User: The target is a TIR domain-containing protein from Flavobacterium arcticum, possibly just one domain of it, and the binder is a 73-residue minibinder.

Target sequence: MDLIEGNKLKVFISYTVRDGEIDSHFLTKLNHQISEISTVYIDLIHNNSVNKQNRVVNELKKSDFIFLIRTEQTNNSKWVNKELSLARELNIPIVEFKHKELIKVGFQPIIKAIKHLNIKNNQRCS

Starting binder: MGWFEKRLALLGRMKLTEEQMKKYREIINSPAGINMKIGAEEGNIIKYNLAYHLFYDKIDDLVDEVEKEQAQQ

Predicted starting complex, target first:
Amino acid sequence: MDLIEGNKLKVFISYTVRDGEIDSHFLTKLNHQISEISTVYIDLIHNNSVNKQNRVVNELKKSDFIFLIRTEQTNNSKWVNKELSLARELNIPIVEFKHKELIKVGFQPIIKAIKHLNIKNNQRCS
Amino acid sequence: MGWFEKRLALLGRMKLTEEQMKKYREIINSPAGINMKIGAEEGNIIKYNLAYHLFYDKIDDLVDEVEKEQAQQ
């Protein structure tokens, strides 16, 4: 499905680097695989702002969905917890993916979710 | 000033024990502390951002530890 850029699903990726499981290599590969089918924000890759936290908040507010990549340290990350709390306050849906599963099967679960959600999002607006 | 920078400033105002100061110096001299400087000098956004989060996670954890220990006196 090829839509104009303003109709692409806006996805904020939430994750922690605390345990070293999710790193720049993982996130760069994810970005490459989903950036053609969504407007994706990955803070590690995309945040070139001087005011880092303000950029994160603004990008989260613009998002259609929060995709959480869960690891064992996710619950211990104050940053992830702040992101999820803001998403809940703003009624932005959160979809979870297990890092261990993504390592086993690749990014297809995320790609499938984006394609499914794009279809539902555009059926009302096109 | 962002939340991370506020935590570092708070730590600078706290009265640290010798053990807590040793932990602080270990964070400063950690790979995260060093790579944050290198990332900034190289203009490498991803290297900087990774080091930034790792460094400030450690600073934040130390602030929590100091606050907990001081509250128990």

What is the site like?

Model: Binder helix 4 runs along target V17, D43, L44, I45, N47, N48 and K52 and reaches R18, K78 and W79. Helix 1 meets target K78, W79 and K82. All structures here are predicted, and every verdict on binding comes from assessing those computed interfaces, not from measurement.

User: Binder I45, in helix 4, rests against target N48. What does I45P do?

Model: The modelled interface deteriorates sharply, and no reliable pose emerges. Proline lacks a backbone NH and restricts the chain, so it may distort this part of the helix.

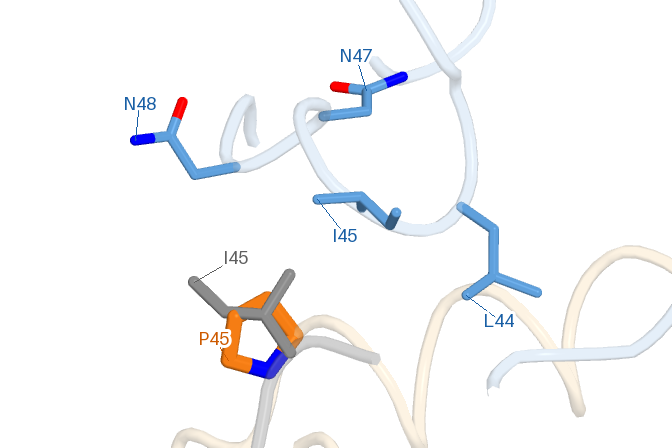
Binder I45P near target L44, I45, N47 and N48, with the old side chain gray, the new one orange and target residues blue. The close-ups each come from a single predicted structure, whose polar contacts are dashed; the description keeps to bonds found in a majority of the models.

User: Binder R7, in helix 1, lies near the like charge of target K78. What about R7L?

Model: Predicted affinity decreases greatly, and the binder cannot be placed with confidence. The starting contacts don't explain this, since leucine removes an apparent repulsion.

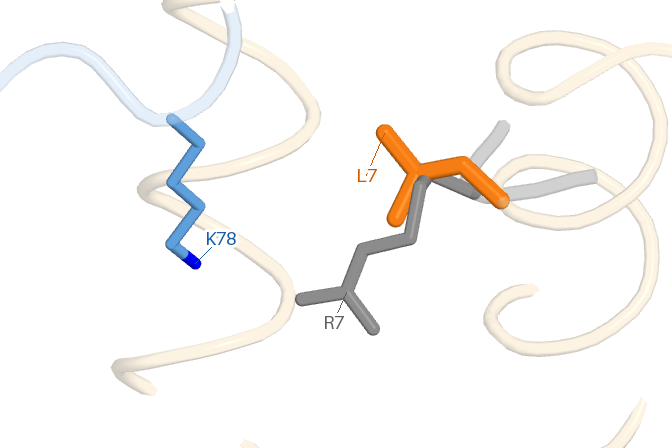
Binder R7L with target K78.

User: Binder Y52, in helix 4, leans on target K52. How does Y52R fare?

Model: Predicted affinity is about the same. Arginine still lies against K52 and forms a salt bridge with target D43, while binder H53 gains packing on target Y15 and D43. Its long side chain apparently substitutes for the ring, but the mutation is not kept.

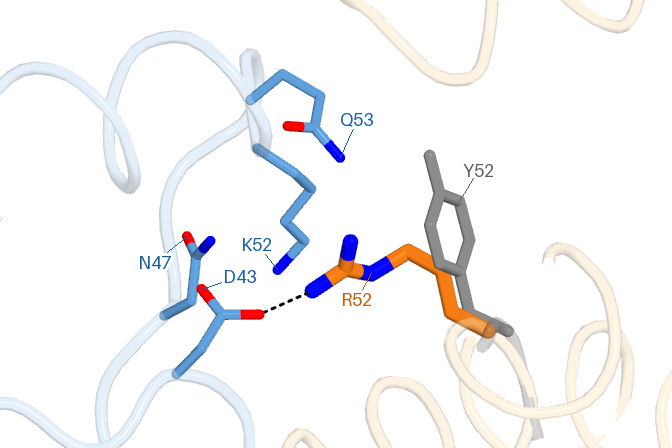
Binder Y52R among target D43, N47, K52 and Q53.

User: The next step combines R7M, I45V, L50I and D64M. Binder R7 is near target K78, I45 touches N48, L50 sits on V17 and L44, and D64 pairs with K78.

Model: This variant is far less likely to bind, by the model, and has no dependable pose. Losing R7 again could contribute, as could putting beta-branched residues in a helix, but no single mutation can be blamed.

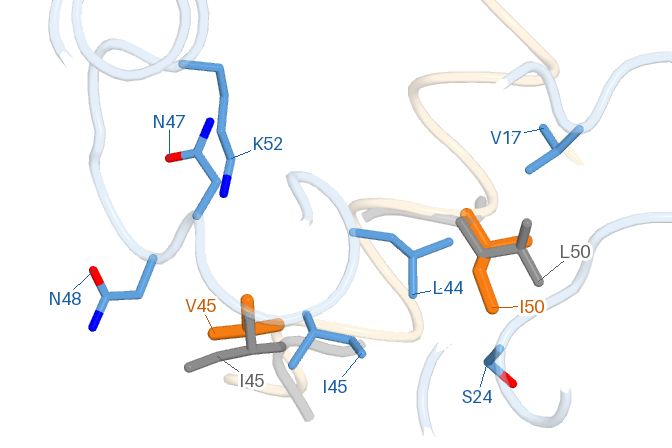
Binder I45V and L50I with target V17, L44, I45, N48 and K52.

User: What about W3Y, R13K, N49H and D57E together? Binder W3 touches target W79 and K82, and R13 has no steady contact. N49 hydrogen-bonds to target K52 and the backbone of L44 and N47, while D57 bonds to R18 and W79.

Model: The modelled interface deteriorates severely, leaving the binder's placement uncertain. Histidine may not reproduce asparagine's hydrogen bonds, though the other mutations could matter too.

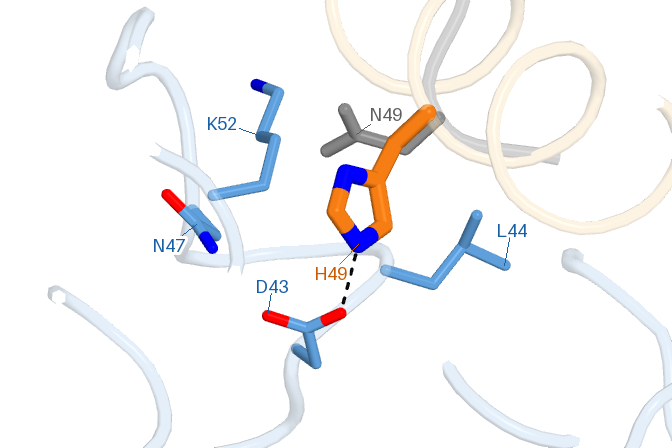
Binder N49H beside target D43, L44, N47 and K52.

User: Binder N49 also packs against target L44. What happens with N49F alone?

Model: Predicted affinity decreases steeply, with no trustworthy pose. A phenyl ring is bulkier and cannot make the amide's hydrogen bonds, which probably anchor helix 4 to the target backbone.

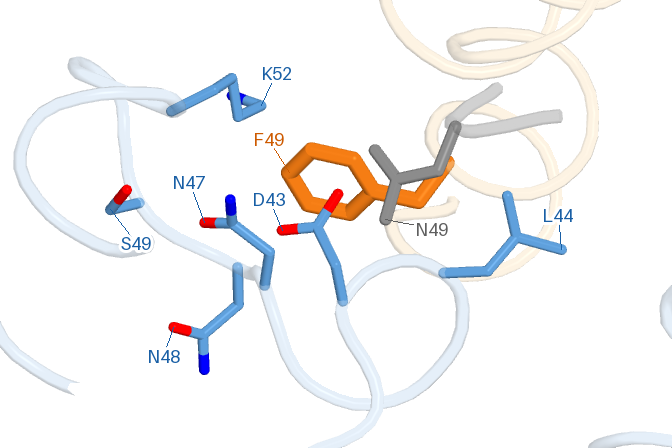
Binder N49F with target D43, L44, N47, N48 and K52.

User: And L50K, where the binder's leucine sits on target V17 and L44?

Model: By the model, the binder is much less likely to bind, and it finds no convincing position. Burying a charge against these hydrophobic residues is probably costly.

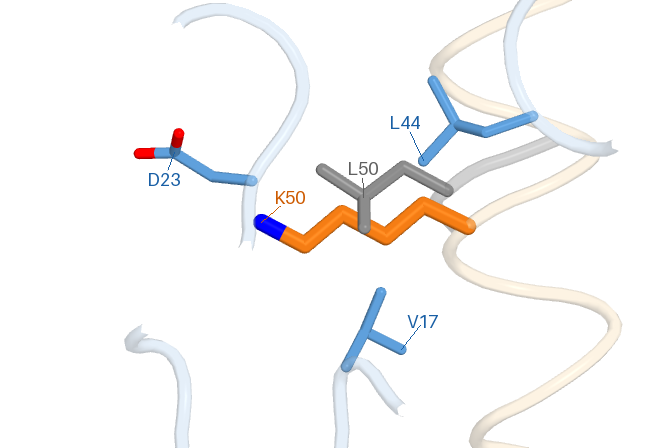
Binder L50K near target V17, D23 and L44.

User: Binder D57, in helix 4, has a salt bridge with target R18 and a hydrogen bond to W79. What does D57N do?

Model: The modelled interface improves, and this becomes the working design. Asparagine stays against R18 but shows neither bond, so the contacts don't explain the gain. One possibility is that a neutral amide is easier to bury here than a carboxylate.

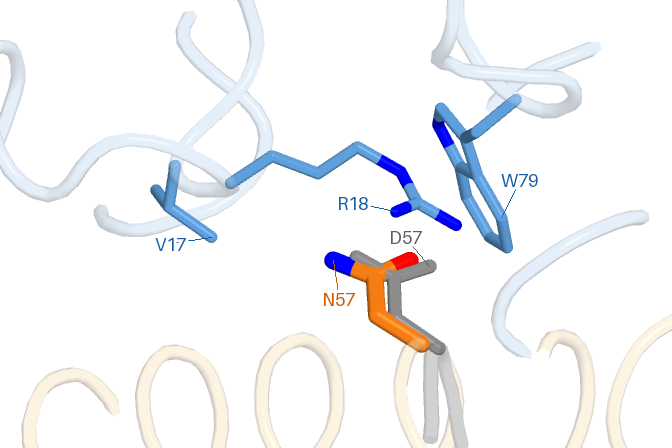
Binder D57N with target V17, R18 and W79.

User: Binder F4, in helix 1, rests on target W79. How about F4R?

Model: Predicted affinity is essentially unchanged. Arginine also lies on W79, and binder W3 gains contact with that ring as H53 loses it. Arginine's flat end can stack on aromatics, which may explain the tolerance. The working design keeps F4.

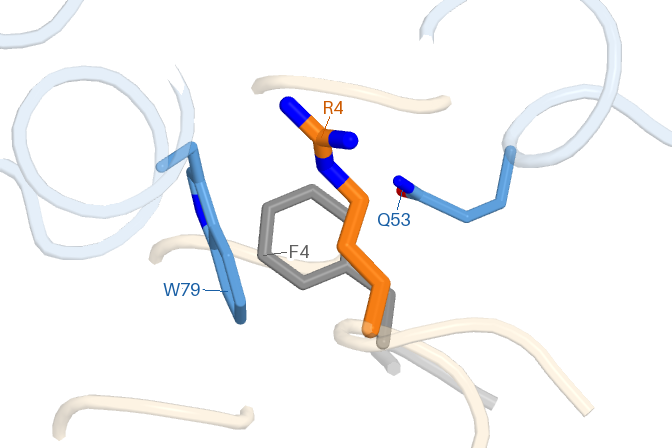
Binder F4R beside target Q53 and W79.

User: Now take I45S, Y48N, Y52K and D60N. Binder I45 touches target N48, both tyrosines lean on target K52, and D60 pairs with K78.

Model: The modelled interface deteriorates drastically, and no pose is credible. Stripping several large side chains and an acid from helix 4 may remove too much support, though their effects cannot be separated.

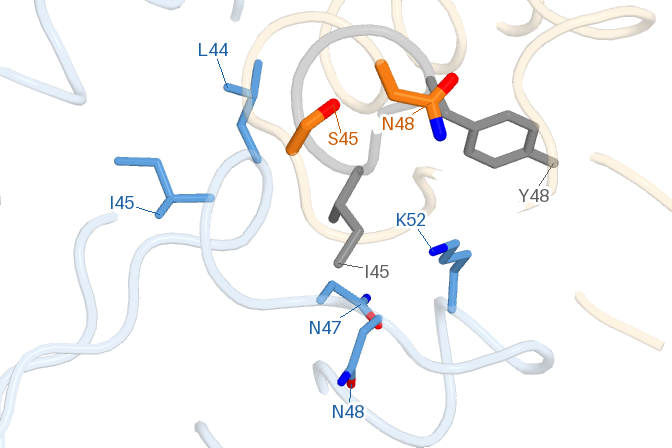
Binder I45S and Y48N, laid onto the earlier design's pose, with target L44, I45, N47, N48 and K52.

User: And W3Y, F4Y, I45N and N57E? Binder W3 now touches target K78 and K82, with a backbone hydrogen bond to Q53. F4 meets target W79, I45 meets N48, and N57 meets R18.

Model: Predicted affinity decreases a great deal. The tyrosines keep the packing, but the Q53 bond disappears. Binder N45 adds hydrogen bonds to target K52 and the N47 backbone, E57 forms a salt bridge with R18, and binder I46 loses contact with target I45. The added polar bonds do not rescue the design, perhaps because hydrophobic contact is lost.

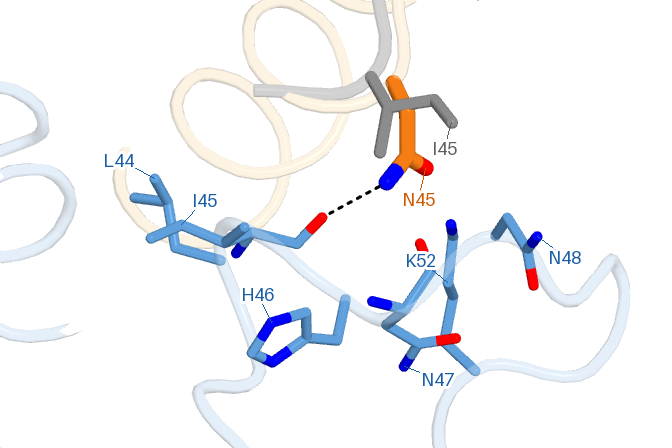
Binder I45N among target L44, I45, N47, N48 and K52.

User: What about F4R, L16K, G33A and Y52R? Binder F4 touches target W79 and Y52 touches K52. Neither L16, in a loop, nor G33, in helix 3, has a steady target contact.

Model: This variant is more likely to bind, by the model, and all four mutations enter the working design. The arginines keep their predecessors' partners, and K16 and A33 still make no steady contact. Binder W3 gains packing on target Q53 and W79, and R7 on K78, while H53 leaves W79. Each arginine was roughly neutral alone, so the gain may come from their combination or from effects on the binder's fold.

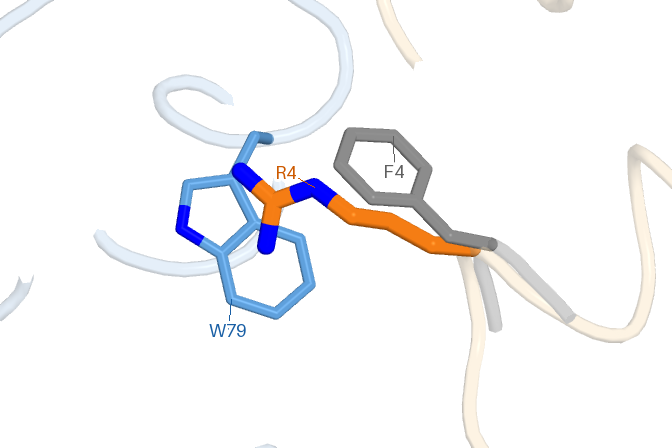
Binder F4R with target W79.

User: This step makes I45L, I46V, Y48F and L54M in helix 4. These binder residues touch, respectively, target N48, the L44 and I45 pair, K52, and V17.

Model: Predicted affinity decreases, so none is kept. Binder L45 adds contact with target N47, V46 and F48 retain their partners, and H53 gains packing on D43, but M54 only grazes V17. That looser fit is a plausible cause, though it is not tested alone.

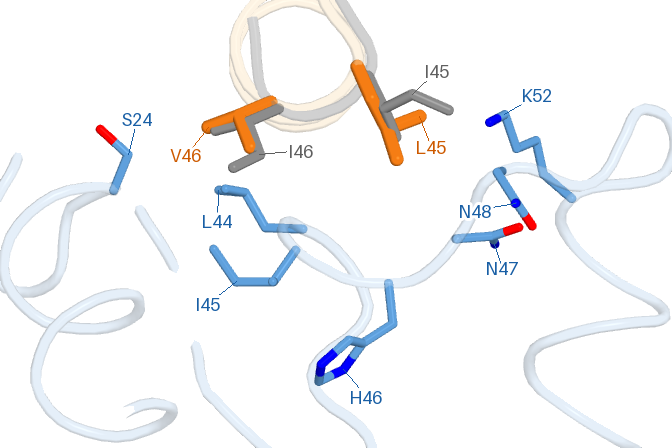
Binder I45L and I46V with target L44, I45, N47, N48 and K52.

User: Binder D64, in helix 4, forms a salt bridge with target K78. What does D64K do?

Model: The modelled interface improves, and K64 joins the working design. The lysine gives up the salt bridge and sits near the like charge of target R18, but hydrogen-bonds to the N76 backbone. Binder W3 gains packing on target E83, and R7 and Y56 on W79. These additions may outweigh the less favorable charges.

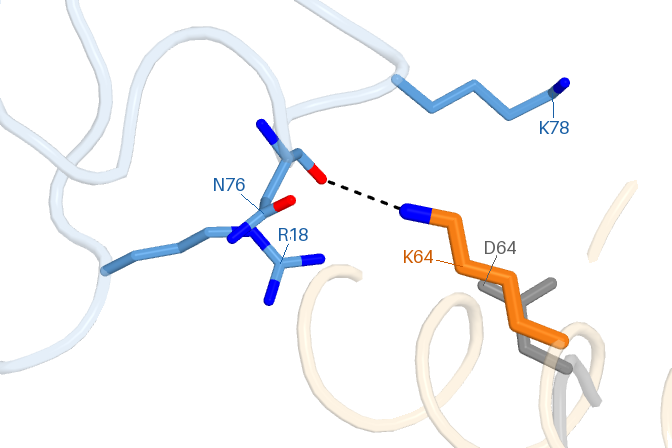
Binder D64K near target R18, N76 and K78.

User: Binder R52 lies against target K52. What about R52E?

Model: Predicted affinity decreases sharply, and the pose becomes unreliable. Although glutamate might pair with K52, the acidic target D43 is also nearby and may repel it. Glutamate also offers less packing surface than tyrosine or arginine.

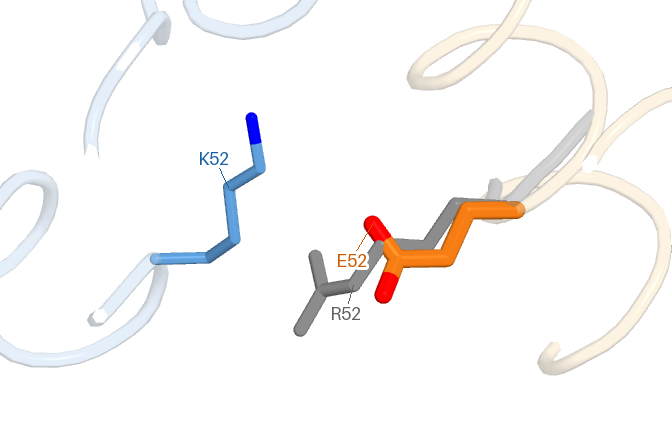
Binder R52E, laid onto the earlier design's pose, with target K52.

User: Binder N49 now hydrogen-bonds to target K52 and the backbone of D43, L44 and N47. How does N49R fare?

Model: The binder is far less likely to bind, by the model, with no well-supported pose. Arginine can donate hydrogen bonds, but is probably too long for this spot and brings a positive charge toward target K52.

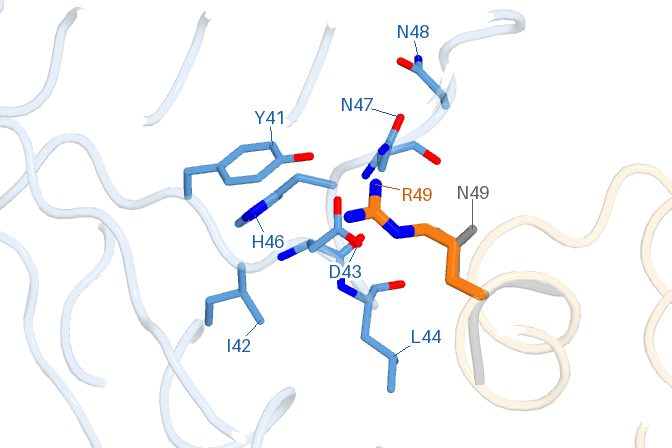
Binder N49R, laid onto the earlier design's pose, with target D43, L44, N47 and N48.

User: And N49F in the current working design, replacing that same hydrogen-bonding asparagine?

Model: Again the modelled interface deteriorates heavily and no firm pose appears. The gains elsewhere do not seem to compensate for losing this compact amide.

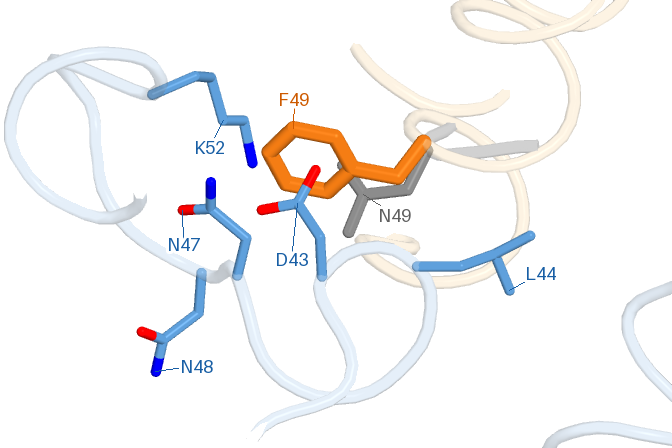
Binder N49F, laid onto the earlier design's pose, with target D43, L44, N47, N48 and K52.

User: Which design is best overall?

Model: The one carrying F4R, L16K, G33A, Y52R, D57N and D64K. Its modelled interface is confident, and its predicted affinity is far above the starting design's.

Final binder: MGWREKRLALLGRMKKTEEQMKKYREIINSPAAINMKIGAEEGNIIKYNLARHLFYNKIDDLVKEVEKEQAQQ

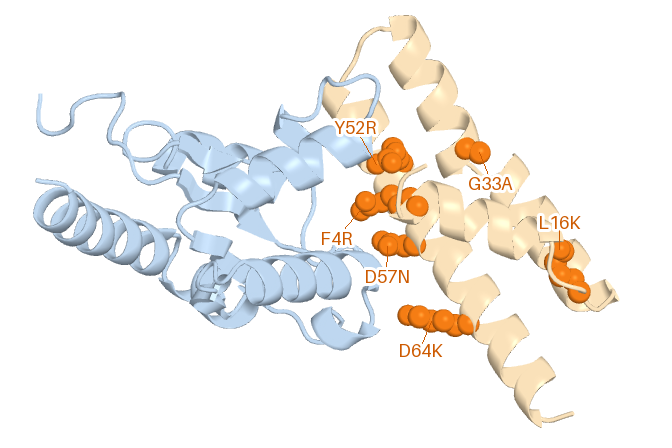
The final complex, with the target pale blue, the binder pale orange and side chains that differ from the start as orange spheres.

User: So what does this target want from a binder?

Model: The predictions favor asparagine at binder position 49, bonding to the target backbone at D43, L44 and N47. Around it, they favor keeping hydrophobic I45, I46, L50 and L54 against target N48, I45, L44 and V17, although I46 and L54 change only in combination. Position 52 accepts tyrosine or arginine against target K52.

Around target W79, the best design uses binder W3, R7, Y56 and arginine at position 4, where phenylalanine also serves. Neutral asparagine is favored over aspartate at 57, and lysine over aspartate at 64, while binder D60 and D61 pair with target R18.

The predictions argue against proline at binder position 45, bulky replacements at 49, lysine at 50, glutamate at 52 and leucine at 7. They also caution against judging by charge pairing alone, since the modelled interface can improve when a salt bridge is removed.